# Fitting a nanobody around a Streptomyces tryptophan

A tryptophan on a short strand, flanked by a proline-containing loop and an acidic helix, marked this site on a Streptomyces HTH merR-type domain-containing protein. Structures and outcomes alike were computed, not measured: each effect reflects how a predicted interface was rated.

Target: MSDPEPTTWTIAEVAEYIGAASTDSARRTLSRWGVRATGREPGRGGASLYDREQVRTAKAARPGRGARSDLKKT

Starting nanobody: QVQLVESGGGLVQAGGSLRLSCAASGITGKLLSMAWYRQDPGKQRALVARINFDGRAYYDDSVKGRFTISRDNAKNTVHLQMNSLKPEDTAVYYCNAFRISTDRDYWGQGTQVTVSS

A model of the two together, with the target as the first chain:
């Protein structure tokens, strides 16, 4: 892995970033966006890890939150 | 304007302790995660400890049981309590935070920790 941390987020961080009500809701949203976990935190009960840029890109591409008409023309 | 300012580094004998602090000023939005990284000469920065907004912490295996990360969300500060220090802990330590409203990482300038044998 050549990129330095913090290039990954836990599911809890994703939930906060996208404004989901729970980690379960965030997982469902990520699944609908086609964003898959890339790993888990080390240790017992480690949380699923996601690529930060994939989450940010998927959020930006969604109607109503990430798609603005002024950005589409540039 | 978000600025991260580290403090608490210095020279200490092996077995000693230091407490690093990082204050984020100019914050009008929420910080998602805050972390401490270390950088050895000629190497890339490596994660030492990370603490989520909800207080859940992650530690590199090399520091588990010796270091404790904590944060104060009201003041947007993060601390690293470094106990039982070893010479191999010698490095420049950087504070890192991600700000949701700007969708960007912020880094401190670094604070030197030197552990003598």

Numbering runs sequentially along each chain, not by an antibody scheme. That tryptophan, the target's W9, initially lay against the binder's L32 and F98. The binder's K30, D103 and D105 formed salt bridges with the target's E16, R56 and R52, respectively. Each round edited the parent sequence, the best design up to that point.

## S33E + D54E + D105Y

S33E + D54E + D105Y improved predicted binding and became the parent sequence. The pose shifted. In CDR1, position 33 traded a hydrogen bond to the target's E13 for bonding and packing with W9. In CDR2, E54 reached the target's T10, despite nearby acidic residues. In CDR3, Y105 only grazed the target's R52, giving up the salt bridge. No single edit could be credited.

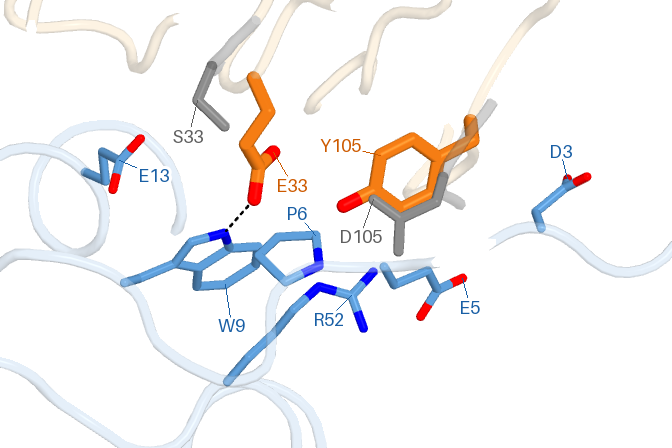
S33E + D105Y near the target's W9, E13 and R52, with old side chains gray, new ones orange and target residues blue. Here and below, any dashes link polar atoms that lie close in one sampled model; only those that persist from model to model count as bonds in the text.

## L32D

L32D was predicted to be harmful. The CDR1 leucine had rested against the target's W9 and E13, and with aspartate no reliable pose emerged. A carboxylate probably suited neither the aromatic ring nor the neighbouring acid.

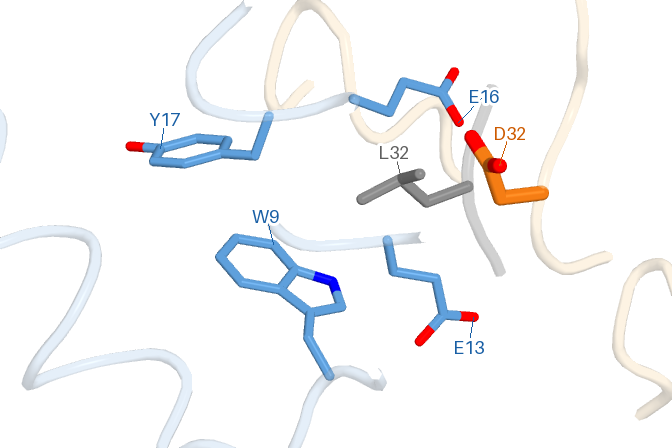
L32D beside the target's W9, E13 and E16.

## F53H + I100V + D103M

Predicted binding was greatly reduced by F53H + I100V + D103M. F53 in CDR2 and I100 in CDR3 had lined the target's acidic helix, while D103 bonded to its Y17 and R56. The variant could not be placed confidently. Methionine cannot form a salt bridge, a plausible but unisolated cause.

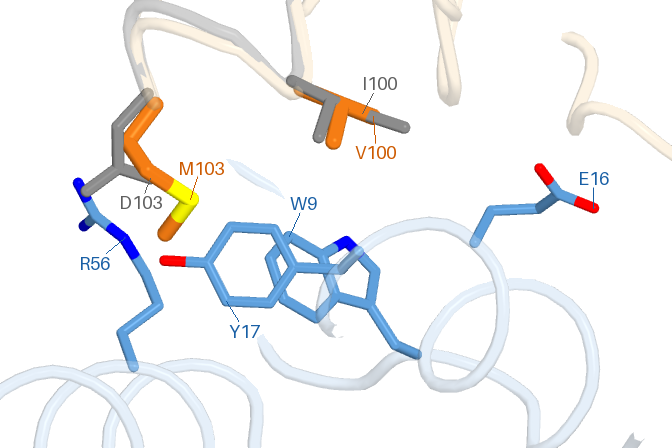
D103M + I100V, overlaid on the earlier pose, by the target's E16, Y17 and R56.

## E33M

E33M was predicted to be very harmful. The glutamate had both touched and hydrogen-bonded to the target's W9; methionine left the pose uncertain. Hydrophobic bulk apparently could not replace a good hydrogen-bond acceptor here.

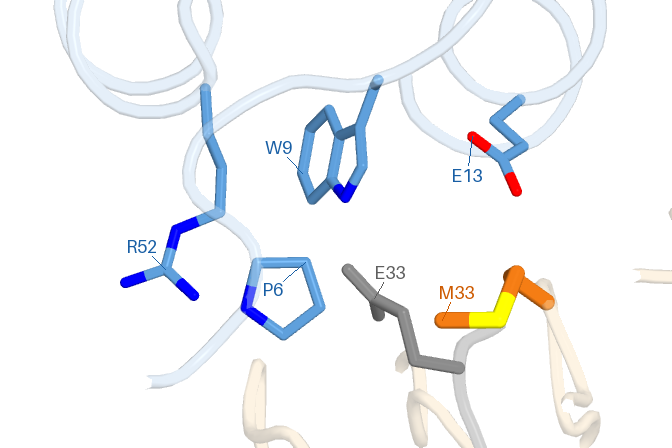
E33M near the target's W9 and R52.

## K30H + F98V

With K30H + F98V, predicted binding was sharply reduced, and no dependable pose remained. K30 in CDR1 had paired with the target's E16, and F98 in CDR3 had lain against W9 and Y17. Histidine is mostly neutral and valine lacks a ring, so either could have been responsible.

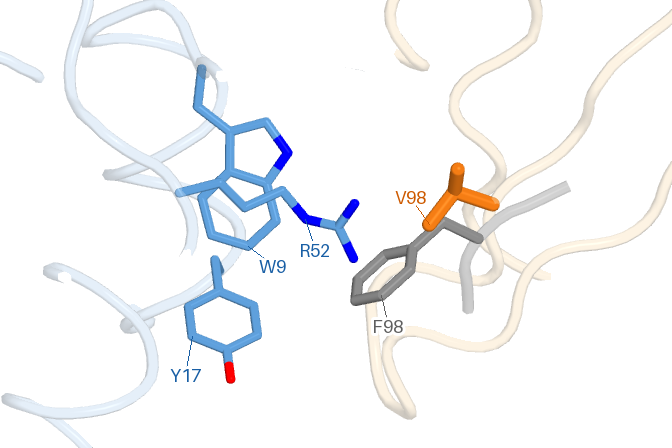
F98V beside the target's W9, Y17 and R52.

## N52Q

N52Q was predicted to be helpful and was carried forward. Both amides at this CDR2 position packed against the target's E13. Elsewhere, the binder's L47 and R50 gained contacts with the target's P6, while F53 left E13. The longer side chain may have let the binder settle differently.

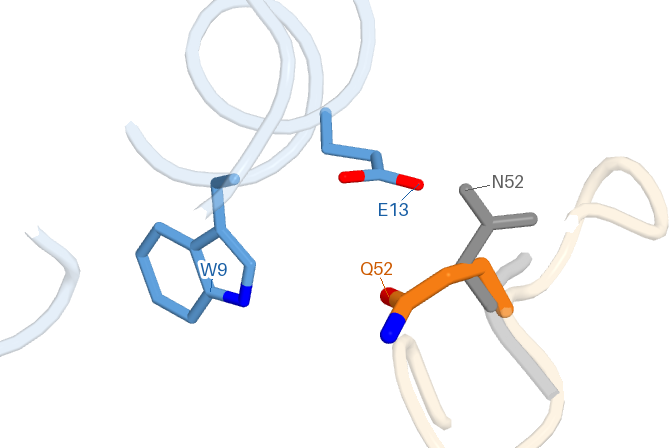
N52Q by the target's W9 and E13, with the old binder overlaid on the new pose.

## R50Y

R50Y reduced predicted binding severely. This CDR2 arginine had made a salt bridge with the target's E5 and a hydrogen bond to the P6 backbone. Tyrosine merely leaned on P6, the pose moved, and the binder's R56 lost its salt bridge with E13. Arginine's charge and hydrogen bonding likely anchored the target's loop.

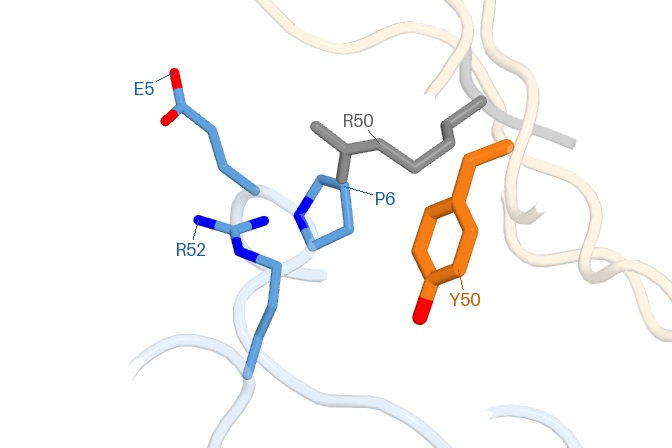
R50Y near the target's E5, P6 and R52.

## A57L + Y58W

A57L + Y58W, both in CDR2, improved predicted binding and entered the parent sequence. Position 57 had no lasting contact either way. W58 kept tyrosine's contact with the target's P6 and extended to D3, while the binder's Q52 gained a hydrogen bond to E13. The broader ring was the likelier contributor, though it was never tested alone.

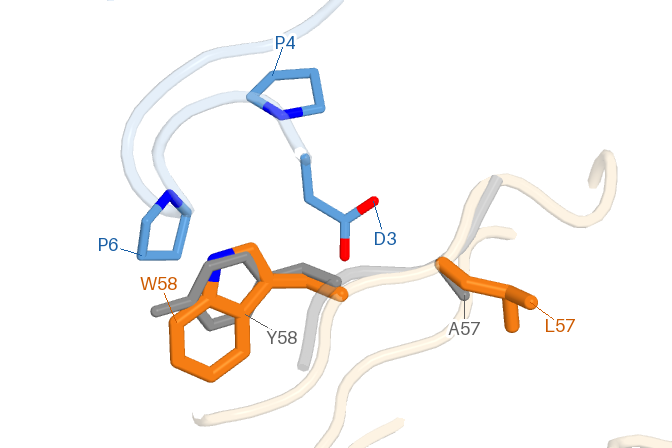
Y58W + A57L by the target's D3, P4 and P6.

## L32I + R50G + F98Y

L32I + R50G + F98Y was predicted to be highly harmful. The binder's L32 and F98 had flanked the target's W9, and R50 had held the P6 backbone. With one side chain branched differently, one removed and one given a hydroxyl, no trustworthy pose appeared, and the effects could not be separated.

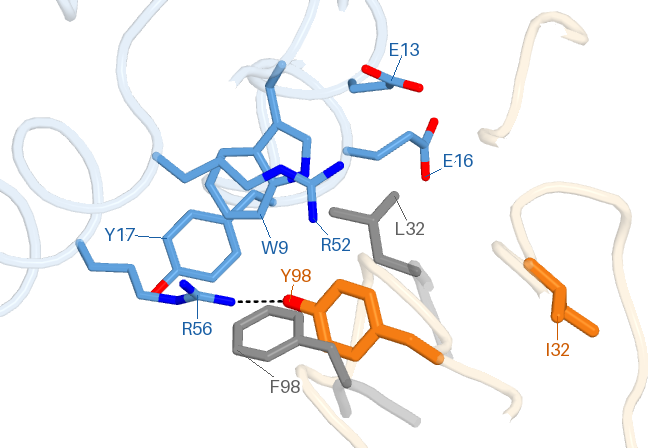
F98Y + L32I among the target's W9, E13, E16 and Y17.

## L32I + Y105F

Predicted binding was much reduced with L32I + Y105F. Leucine had touched the target's W9, E13 and E16; isoleucine retained only E13. F105 lay against the target's R52 and R56 but lacked tyrosine's hydrogen bond to R52. Either loss may have outweighed a new salt bridge between the binder's E33 and that same R52.

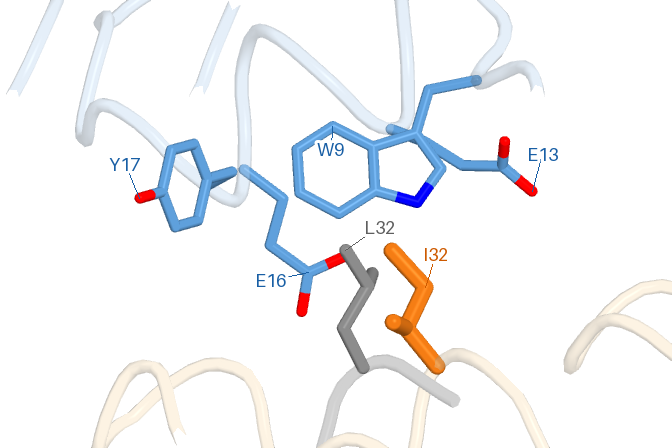
L32I beside the target's W9, E13 and E16.

## R56G + L57N + Y59P

R56G + L57N + Y59P greatly reduced predicted binding, leaving the pose unresolved. The binder's R56, in CDR2, had engaged the target's T8 backbone, T10 and E13, whereas L57 and Y59 had no persistent contacts. Losing the arginine was an obvious suspect, but proline could also have distorted the backbone.

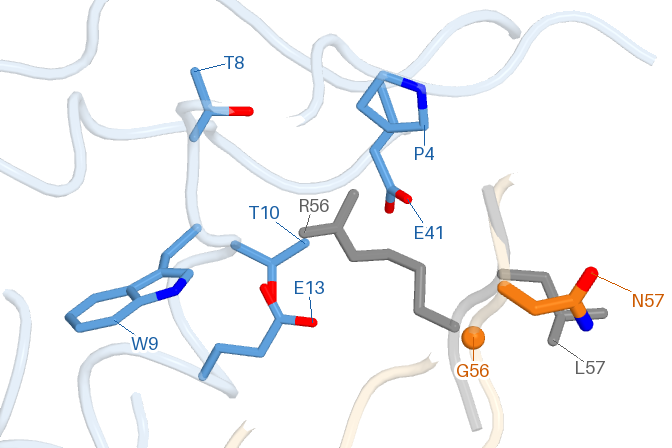
R56G + L57N, overlaid on the earlier pose, near the target's T8, T10 and E13.

## R50D + I100L

R50D + I100L was predicted to be strongly harmful and gave no credible pose. Aspartate could not donate R50's hydrogen bond to the target's P6 backbone, and it brought negative charge toward an acidic loop. Leucine might also have disturbed the fit I100 had against the target's E16 and Y17.

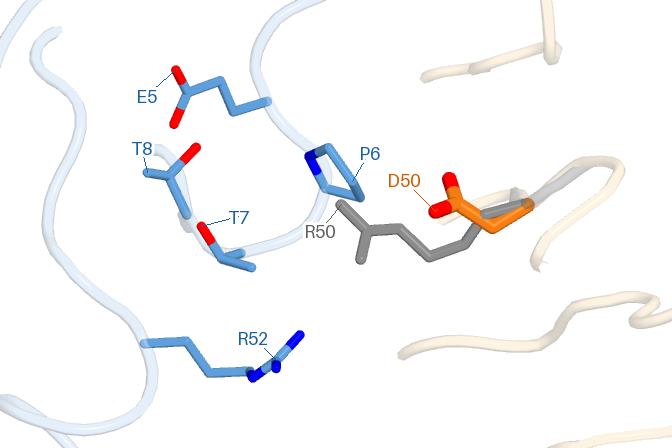
R50D, overlaid on the earlier pose, by the target's E5, P6 and T8.

## E54H + I100Y

For E54H + I100Y, predicted binding was heavily reduced. E54 by then had no stable contact, and histidine added a hydrogen bond to the target's E16. However, Y100 kept only Y17 of isoleucine's partners, and the binder's Q52 stopped bonding to E13. These mixed changes did not clearly explain so large a drop.

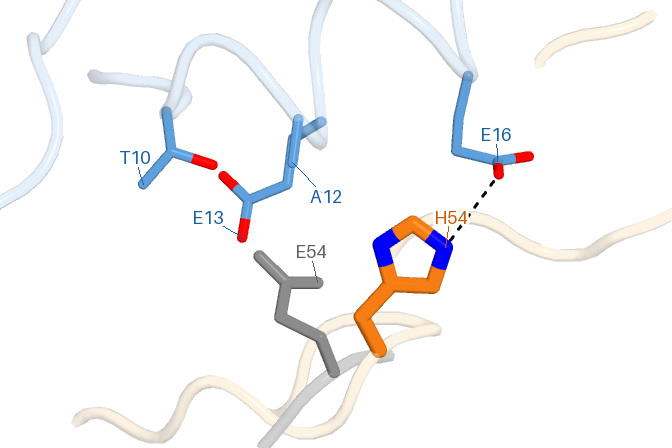
E54H near the target's T10, E13 and E16.

## L32F

L32F was predicted to be harmful. Phenylalanine touched the same target residues as leucine, W9, E13 and E16. The binder's Q52 lost its hydrogen bond to E13, though E33 and R50 gained polar contacts. Contacts alone did not account for the result; perhaps leucine's shape fitted better.

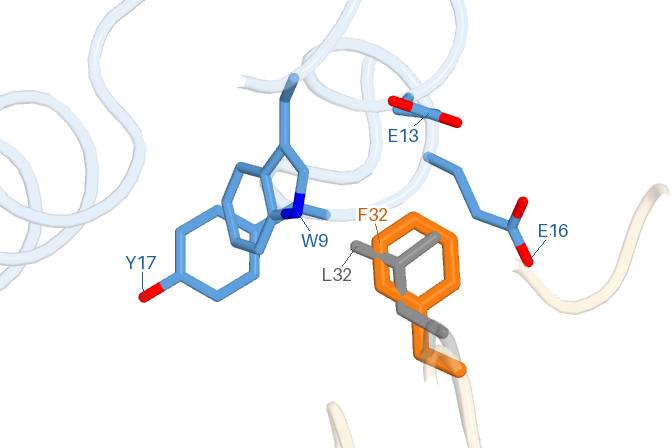
L32F against the target's W9, E13 and E16.

## Q52M

Q52M improved predicted binding and joined the parent sequence. Methionine gave up glutamine's hydrogen bond to the target's E13 but kept the packing. The binder's E33 gained a salt bridge with the target's R52, and R50 a hydrogen bond to the T8 backbone. Across asparagine, glutamine and methionine, reach and packing seemed to matter more than polarity.

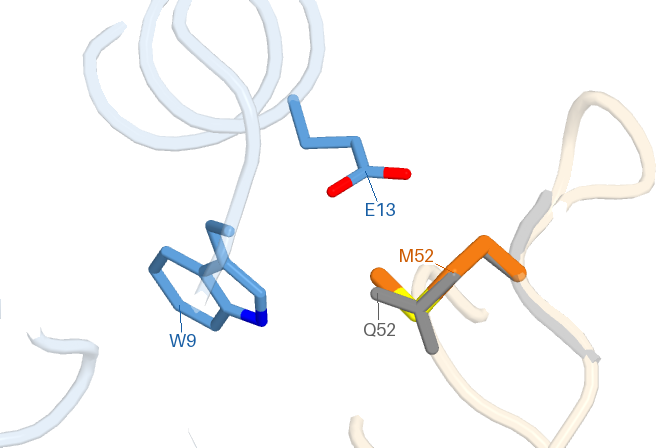
Q52M beside the target's W9 and E13.

## R50H + F98V + S101G

R50H + F98V + S101G was predicted to be very harmful. H50 only brushed the target's T8, losing arginine's backbone bonds to P6 and T8. V98 still met W9 and Y17 but no longer the target's R56, and the binder's D103 lost its side-chain bonds to Y17 and that arginine. Position 101, in CDR3, had no consistent contact before or after. Both ends of the interface apparently loosened.

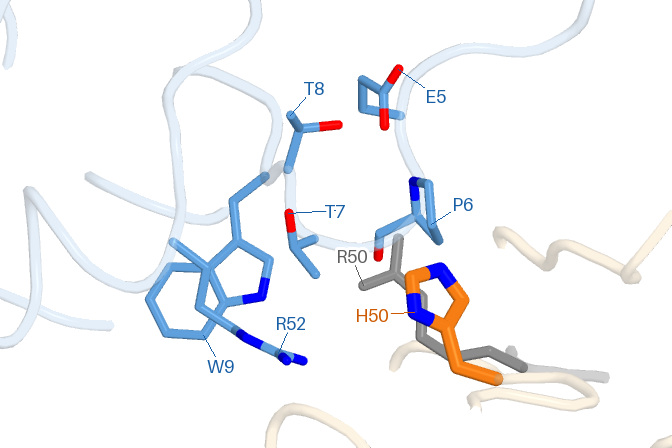
R50H near the target's P6, T8 and R52.

## R50D + R56G + F98T

Predicted binding was drastically reduced by R50D + R56G + F98T, and no convincing pose was found. The edits removed the binder arginines that held the target's P6 and T8 backbone, along with the ring against W9 and Y17. Any of these losses might have sufficed.

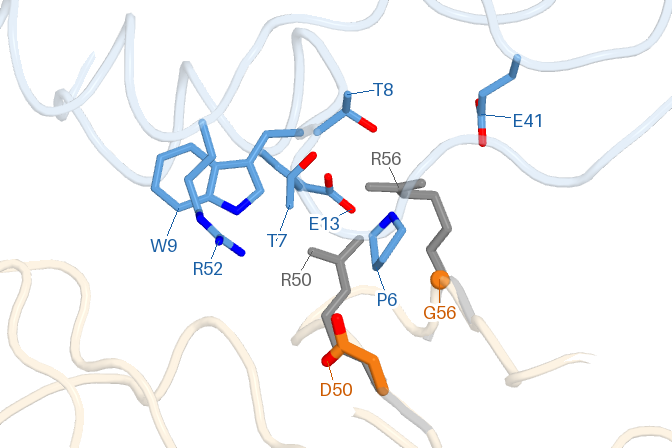
R50D + R56G, overlaid on the earlier pose, by the target's P6, T8 and E13.

## What this target wants

The best design carried S33E + N52M + D54E + A57L + Y58W + D105Y. Its modelled interface was confident, and its predicted binding was greatly improved over the start.

Final nanobody: QVQLVESGGGLVQAGGSLRLSCAASGITGKLLEMAWYRQDPGKQRALVARIMFEGRLWYDDSVKGRFTISRDNAKNTVHLQMNSLKPEDTAVYYCNAFRISTDRYYWGQGTQVTVSS

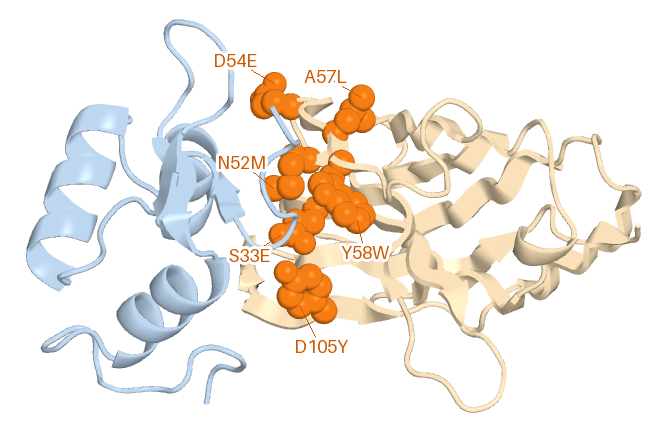
The final complex, with the target pale blue, the binder pale orange and side chains differing from the start as orange spheres.

Around the target's W9, the predictions favored a binder with leucine at 32, phenylalanine at 98 and glutamate at 33, which also paired with the target's R52. Along the target's loop and strand, they favored binder arginines at 50 and 56 to bond with the backbone, and a broad ring at 58 over P6.

Against the target's helices, the favored binder offered K30 to E16, M52 to E13, and I100 to E16 and Y17. Its D103 and Y105 met the target's R56 and R52. Of all these preferences, only those at 32, 33, 50 and 52 were tested by single edits.

The predictions argued against aspartate or phenylalanine at 32, methionine at 33, and replacing R50, even though it sat near the target's like-charged R52. Every variant that altered F98 or I100 also fared poorly, always alongside other edits, so the predictions favored leaving both in place.